Shaping a nanobody against a DUF2187 domain-containing protein

This site on a DUF2187 domain-containing protein from Lacticaseibacillus poses a mixed chemical problem. A helical stretch rich in alanine, glycine and proline offers few polar side chains, while the neighbouring strands carry charges. A nanobody has to cover the nonpolar surface without stranding polar groups. All structures and binding changes here are computed predictions, not measurements.

Target sequence: MAKITVQPGDVLTAKVHEDMKKQFKGKVMKNYEHAAMLEITEFDAATDGPNIPELNGRIVVSLKNVRAVNGKRVAKGDEVVPVPTEEPETPMRKRA

Starting nanobody: EVQLVESGGGLVQAGGSLRLSCVASGITLSPYATAWYRQPPGNERDWVATIQRDTPHYADSVKGRFTVSRDNAKNTLYLQMNSLEPEDTATYYCWDLGSRIWGQGTLVTVSS

The predicted pose of the binder on its target:
Amino acid sequence: MAKITVQPGDVLTAKVHEDMKKQFKGKVMKNYEHAAMLEITEFDAATDGPNIPELNGRIVVSLKNVRAVNGKRVAKGDEVVPVPTEEPETPMRKRA
Amino acid sequence: EVQLVESGGGLVQAGGSLRLSCVASGITLSPYATAWYRQPPGNERDWVATIQRDTPHYADSVKGRFTVSRDNAKNTLYLQMNSLEPEDTATYYCWDLGSRIWGQGTLVTVSS
């Protein structure tokens, strides 16, 4: 079991439950704690081509739906996590 | 200003051919995907064809008759339409993934 990090600029392969019927690729624009906003870069055009303009070419995916990061497959049991961000403003940080 | 401008539409007899162009200005057409859609009179917009990187993809209704291509030097997307049928009558639009904008459309009318 490994933790696989993602950061803006990475290319993710994802399979989601709605909005896209087939597996697709997107470039990470922004990380969230459990998700990433992707600019879609590759998709099944015959199946999902009609959906792309309605999504405005972008989609937020749960990191649990990521199947590969930069071509490296995510194995069952691996965890995909965002690269930690550095916050310059917090002299007092509350623990969750 | 960023815009896509379609041209090449017109009236053509069934069985005829037309070549549509979509010229992008203010942006470079996306290396990811650029596509043609069409809206028949009184109907919803339908997908026609996409070129994804250099690989074309087509709706079943146009396979074998239409060819999508891109000229990066001219920043232009093309749609070659052969063996046109009255059912191909529509306003044709291009859409670019990178810029996420539509063109204004060009009307194609195919008469019997």

Numbering is sequential along each chain, with no antibody scheme. Every mutation is in the binder and is made on the running best, initially the starting design.

1. H57T changes a CDR2 histidine that rests against target A45. With it installed, the binder is predicted to be about equivalent. Threonine touches both A45 and A46 of the target, to no evident benefit here, so the starting design stays.

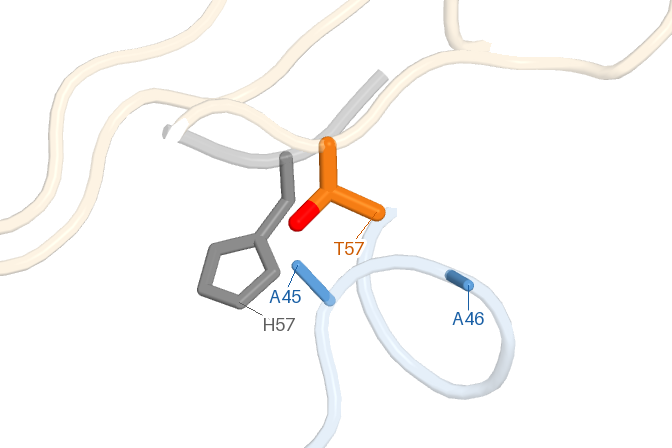
H57T beside target A45 and A46, with the old side chain gray, the new one orange and target residues blue. These views use one predicted model apiece and draw its polar contacts as dashes; the description keeps to bonds found in a majority of the models.

2. L97F replaces a CDR3 leucine that only grazes target I40, F43, I52 and G57. For this variant, predicted binding strength shrinks. The complex cannot be modelled with confidence, perhaps because a rigid ring fits this hydrophobic patch poorly.

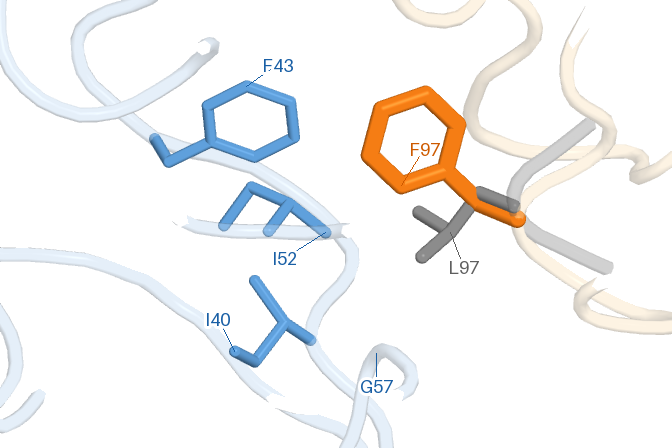
L97F with target I40, F43, I52 and G57.

3. T50W + R100Q changes a CDR2 threonine lying on target A45 and a CDR3 arginine that hydrogen-bonds to the backbone of target N56, close to the like charge of target R58. The pair is a predicted setback for binding. No reliable docking emerges, and this variant alone cannot apportion blame.

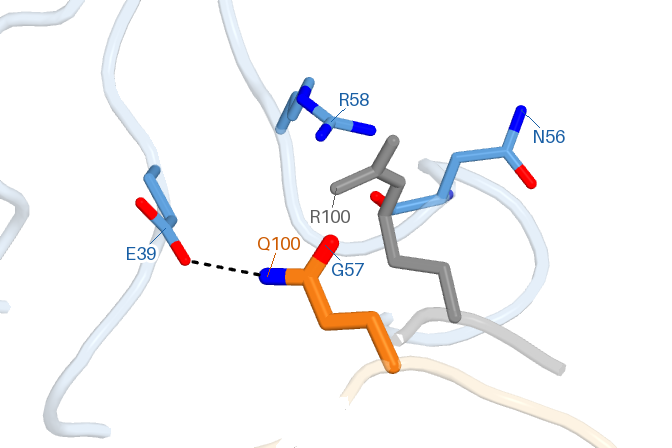
R100Q with target E39, N56, G57 and R58.

4. R100Q alone replaces the arginine lying against target N56 and R58. With it installed, the binder is expected to be inferior, and its placement is uncertain. Arginine's reach to the N56 backbone may outweigh any charge repulsion. This mutation could account for the previous result without help from T50W.

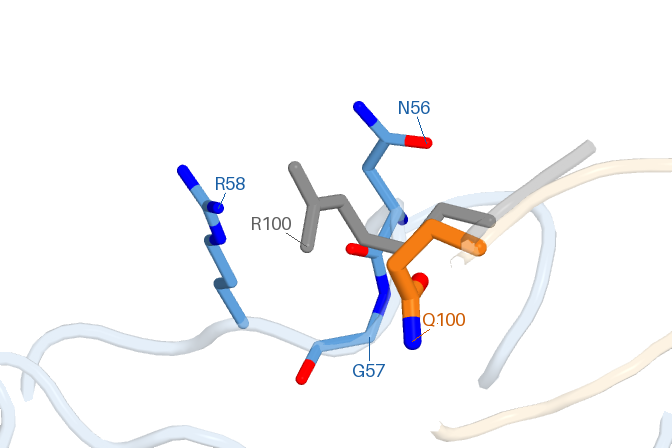
R100Q with target N56, G57 and R58.

5. L97S puts a small polar residue where leucine brushes target I40, F43, I52 and G57. Computed binding strength shrinks, and no dependable arrangement is found. Despite its light contacts, leucine probably supplies useful nonpolar bulk.

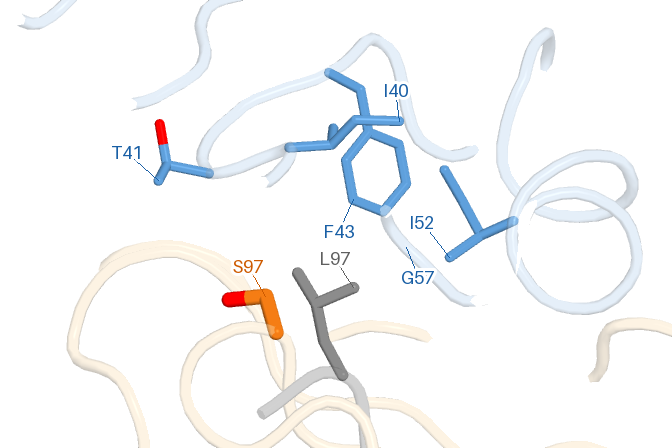
L97S with target I40, T41, F43, I52 and G57.

6. Y32H replaces a CDR1 tyrosine that leans on target T41. The mutation is a predicted improvement and becomes the running best. Histidine holds no consistent contact with the target, so the contacts do not explain the gain.

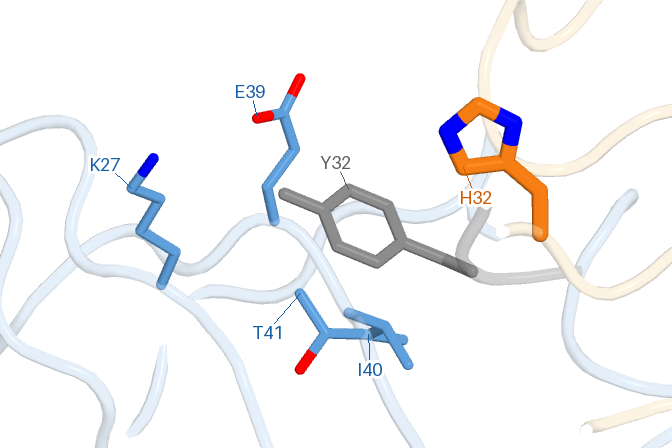
Y32H with target K27, E39, I40 and T41.

7. Q52Y + W95Y changes a CDR2 glutamine that touches target F43 and hydrogen-bonds to its backbone, and a CDR3 tryptophan covering target I52 and P53. With both installed, the binder is predicted to be far inferior, with no trustworthy docking. Disrupting the hydrogen bond or trimming the aromatic surface could each be responsible.

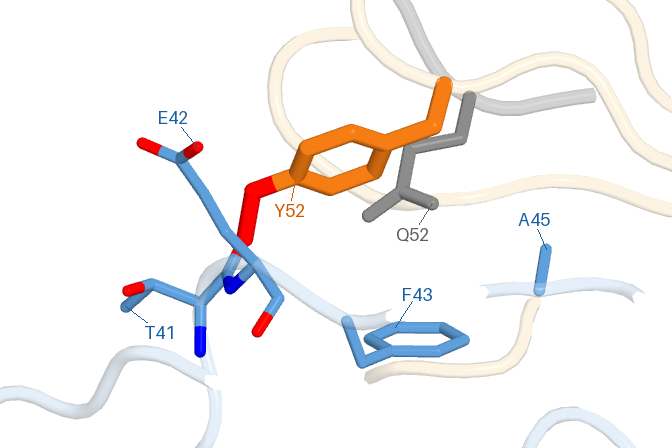
Q52Y with target T41, E42, F43 and A45.

8. T50W + H57T changes two CDR2 residues that both rest on target A45. Predicted binding strength grows, and the pair joins Y32H in the running best. Tryptophan spreads over target F43, A45, G49 and I52 and hydrogen-bonds to the G49 backbone, while threonine covers target A45 and A46. The binder's framework Y37 also gains a hydrogen bond to the backbone of target P50. An indole plausibly suits this helix because it combines a broad nonpolar face with a hydrogen-bond donor, though the credit belongs to the pair.

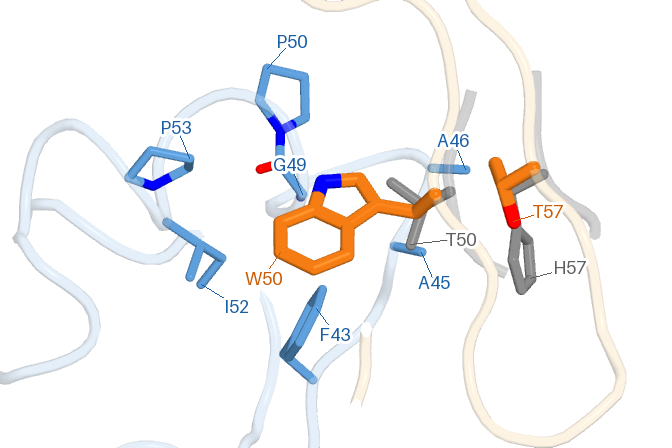
T50W + H57T with target F43, A45, A46, G49, P50, I52 and P53.

9. L97Y replaces the leucine, which now sits against target T41. The mutation is a large predicted setback and leaves the binding mode unresolved. As with phenylalanine, the ring may be too bulky for the space.

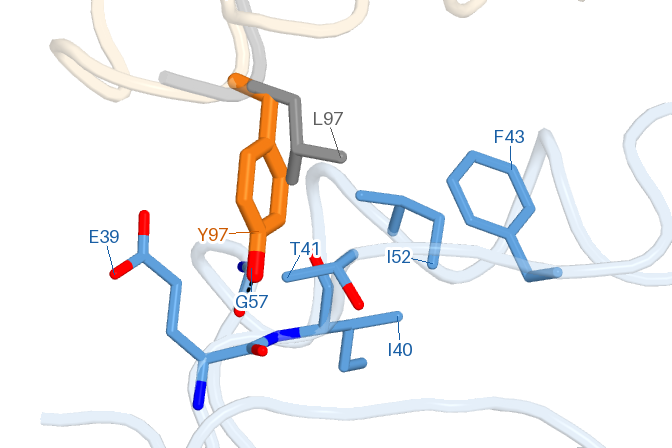
L97Y with target E39, I40, T41, F43, I52 and G57.

10. R53G removes a CDR2 arginine that forms a salt bridge with target E42 in the starting design but now hardly reaches it. With glycine installed, the binder is expected to be about equivalent, and the running best keeps arginine. Glycine makes no lasting contact, suggesting that the charge pair contributes little in this background.

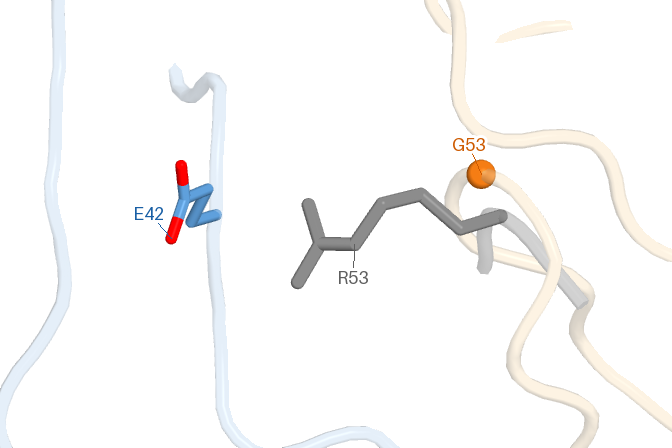
R53G with target E42.

11. A33G removes a CDR1 methyl group that touches target F43. Predicted binding strength grows greatly, and the mutation is carried forward. Glycine has no steady contact of its own, but binder H32 now lies against target T41 and hydrogen-bonds to its backbone, and binder Y37 settles onto target P50. Extra room or backbone freedom probably lets these neighbours seat better.

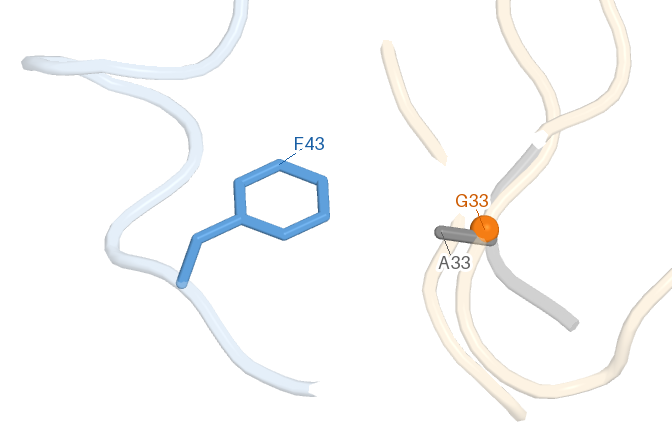
A33G with target F43.

12. L97M + R100Y changes the leucine skimming target I40, F43, I52 and G57 and the arginine bonded to the backbone of target N56. Together they are a large predicted setback. Methionine fits against target I40, F43 and I52, and tyrosine hydrogen-bonds to target R58. However, the N56 backbone bond goes, as do binder Y37's packing on target P50 and binder R53's restored salt bridge with target E42. The local gains seem to disturb the wider interface, and neither mutation can be singled out.

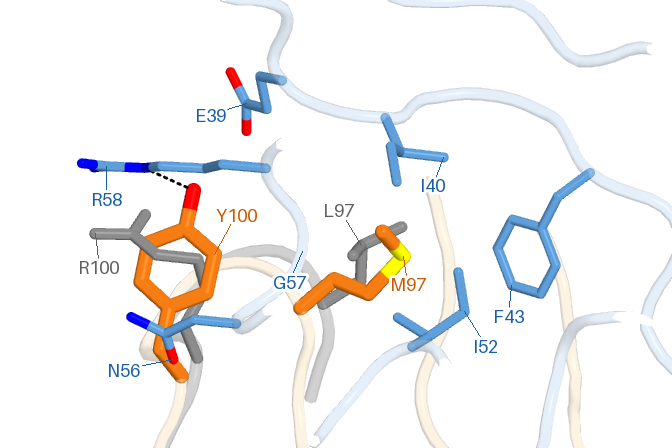
L97M + R100Y with target E39, I40, F43, I52, N56, G57 and R58.

13. L97F is now made in the G33 background, where leucine lightly touches target I40, F43, I52 and G57. With it installed, the binder is predicted to be far inferior, and the docking is unreliable. The intervening mutations apparently have not made room for a ring.

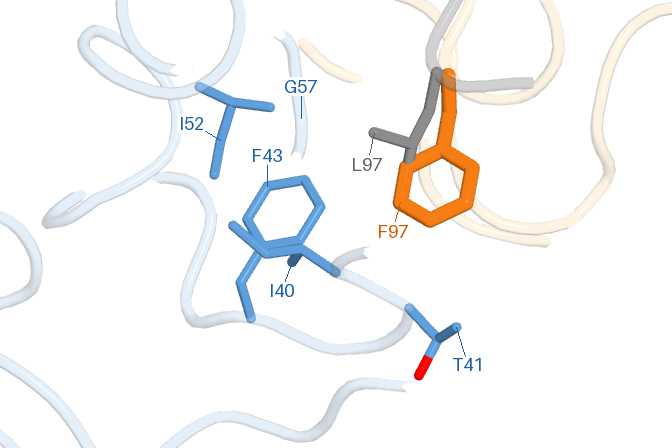
L97F laid onto the earlier design's pose, with target I40, T41, F43, I52 and G57.

14. T57H restores histidine where threonine covers target A45 and A46. Computed binding strength shrinks sharply. Histidine touches only A45. Since the two residues are about interchangeable in the starting design, threonine's advantage seems to depend on context, perhaps on fitting beside binder W50.

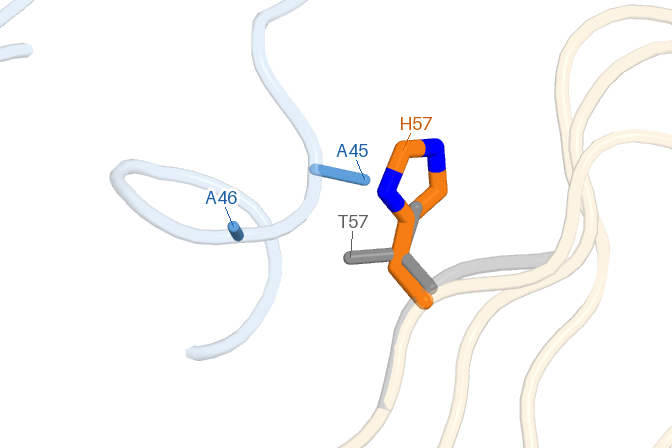
T57H with target A45 and A46.

15. H32Y + W50T reverts the histidine bonded to the backbone of target T41 and the tryptophan spanning target F43, A45, G49 and I52. The pair is a large predicted setback. Tyrosine touches T41 without the hydrogen bond, and threonine reaches only A45. Binder Y37 also loses its hold on target P50, and binder W95 leaves target N56. These losses plausibly explain the fall, though the two reversions are not separated.

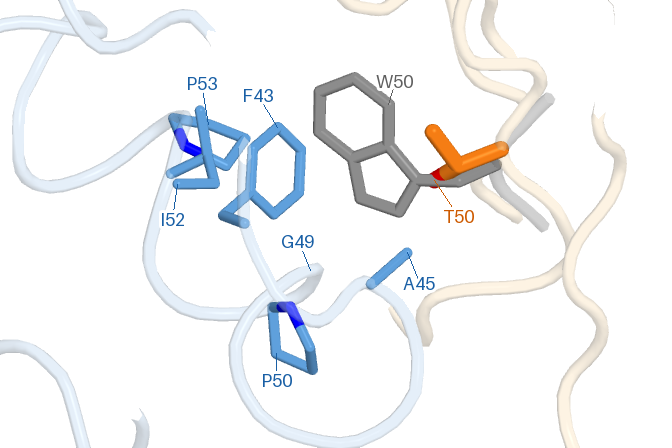
W50T with target F43, A45, G49, P50, I52 and P53.

16. R100Q is made on the current running best, where arginine still bonds to the backbone of target N56, near target R58. With it installed, the binder is expected to be inferior. Glutamine touches N56 and hydrogen-bonds to R58 but gives up the backbone bond. Tyrosine makes the same trade in variant 12, which suggests that N56 is the more valuable partner.

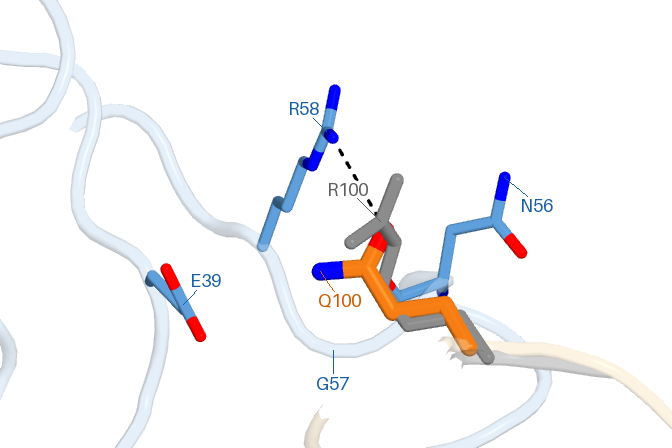
R100Q with target E39, N56, G57 and R58.

17. W50D + L97I changes the tryptophan over target F43, A45, G49 and I52 and the leucine grazing target I40, F43, I52 and G57. Predicted binding strength shrinks greatly, and no credible docking is found. A carboxylate facing nonpolar surface and a backbone carbonyl is a likely liability, but isoleucine's different branching may also contribute.

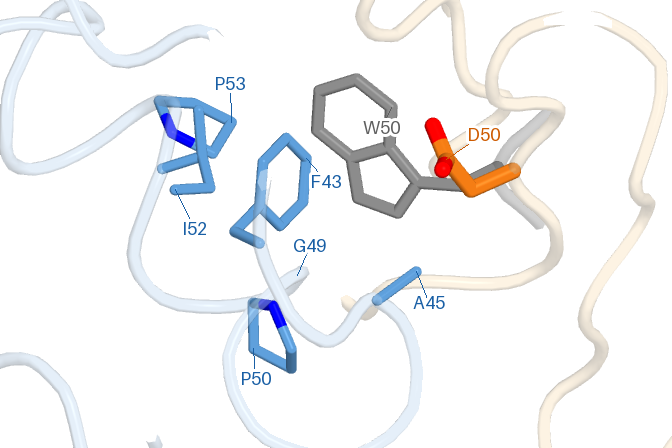
W50D with target F43, A45, G49, P50, I52 and P53.

The best design overall is variant 11, carrying Y32H + A33G + T50W + H57T. It is predicted to bind far better than the start, with a confidently modelled interface.

Final nanobody: EVQLVESGGGLVQAGGSLRLSCVASGITLSPHGTAWYRQPPGNERDWVAWIQRDTPTYADSVKGRFTVSRDNAKNTLYLQMNSLEPEDTATYYCWDLGSRIWGQGTLVTVSS

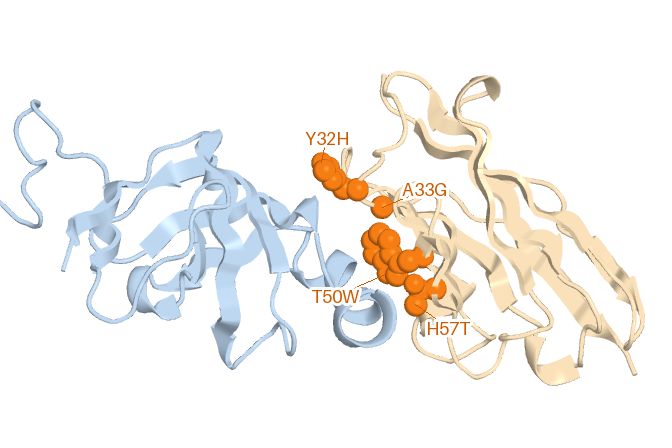
The final complex, with the target pale blue, the binder pale orange and side chains that differ from the start as orange spheres.

The predictions favor a binder that covers this target's nonpolar helical face and hydrogen-bonds to its exposed backbone. At the centre, that means tryptophan at binder position 50, with a compact threonine at 57 over target A45 and A46. Binder Y37, W47, W95 and W102 add aromatic cover around target P50, I52 and P53, although only W95 is mutated here, and only in a pair. Binder H32, Q52 and R100 bond to the backbone at target T41, F43 and N56 respectively, and glycine at binder 33 appears to leave room for the fit. The salt bridge from binder R53 to target E42 looks dispensable in the one background tested.

The predictions also favor keeping leucine at binder 97, where aromatic rings and serine fare worse, and methionine and isoleucine appear only in losing pairs. They argue against restoring histidine at 57 in the final design, against pairs that put a small or acidic residue at 50, and against replacing R100 merely to relieve its charge next to target R58.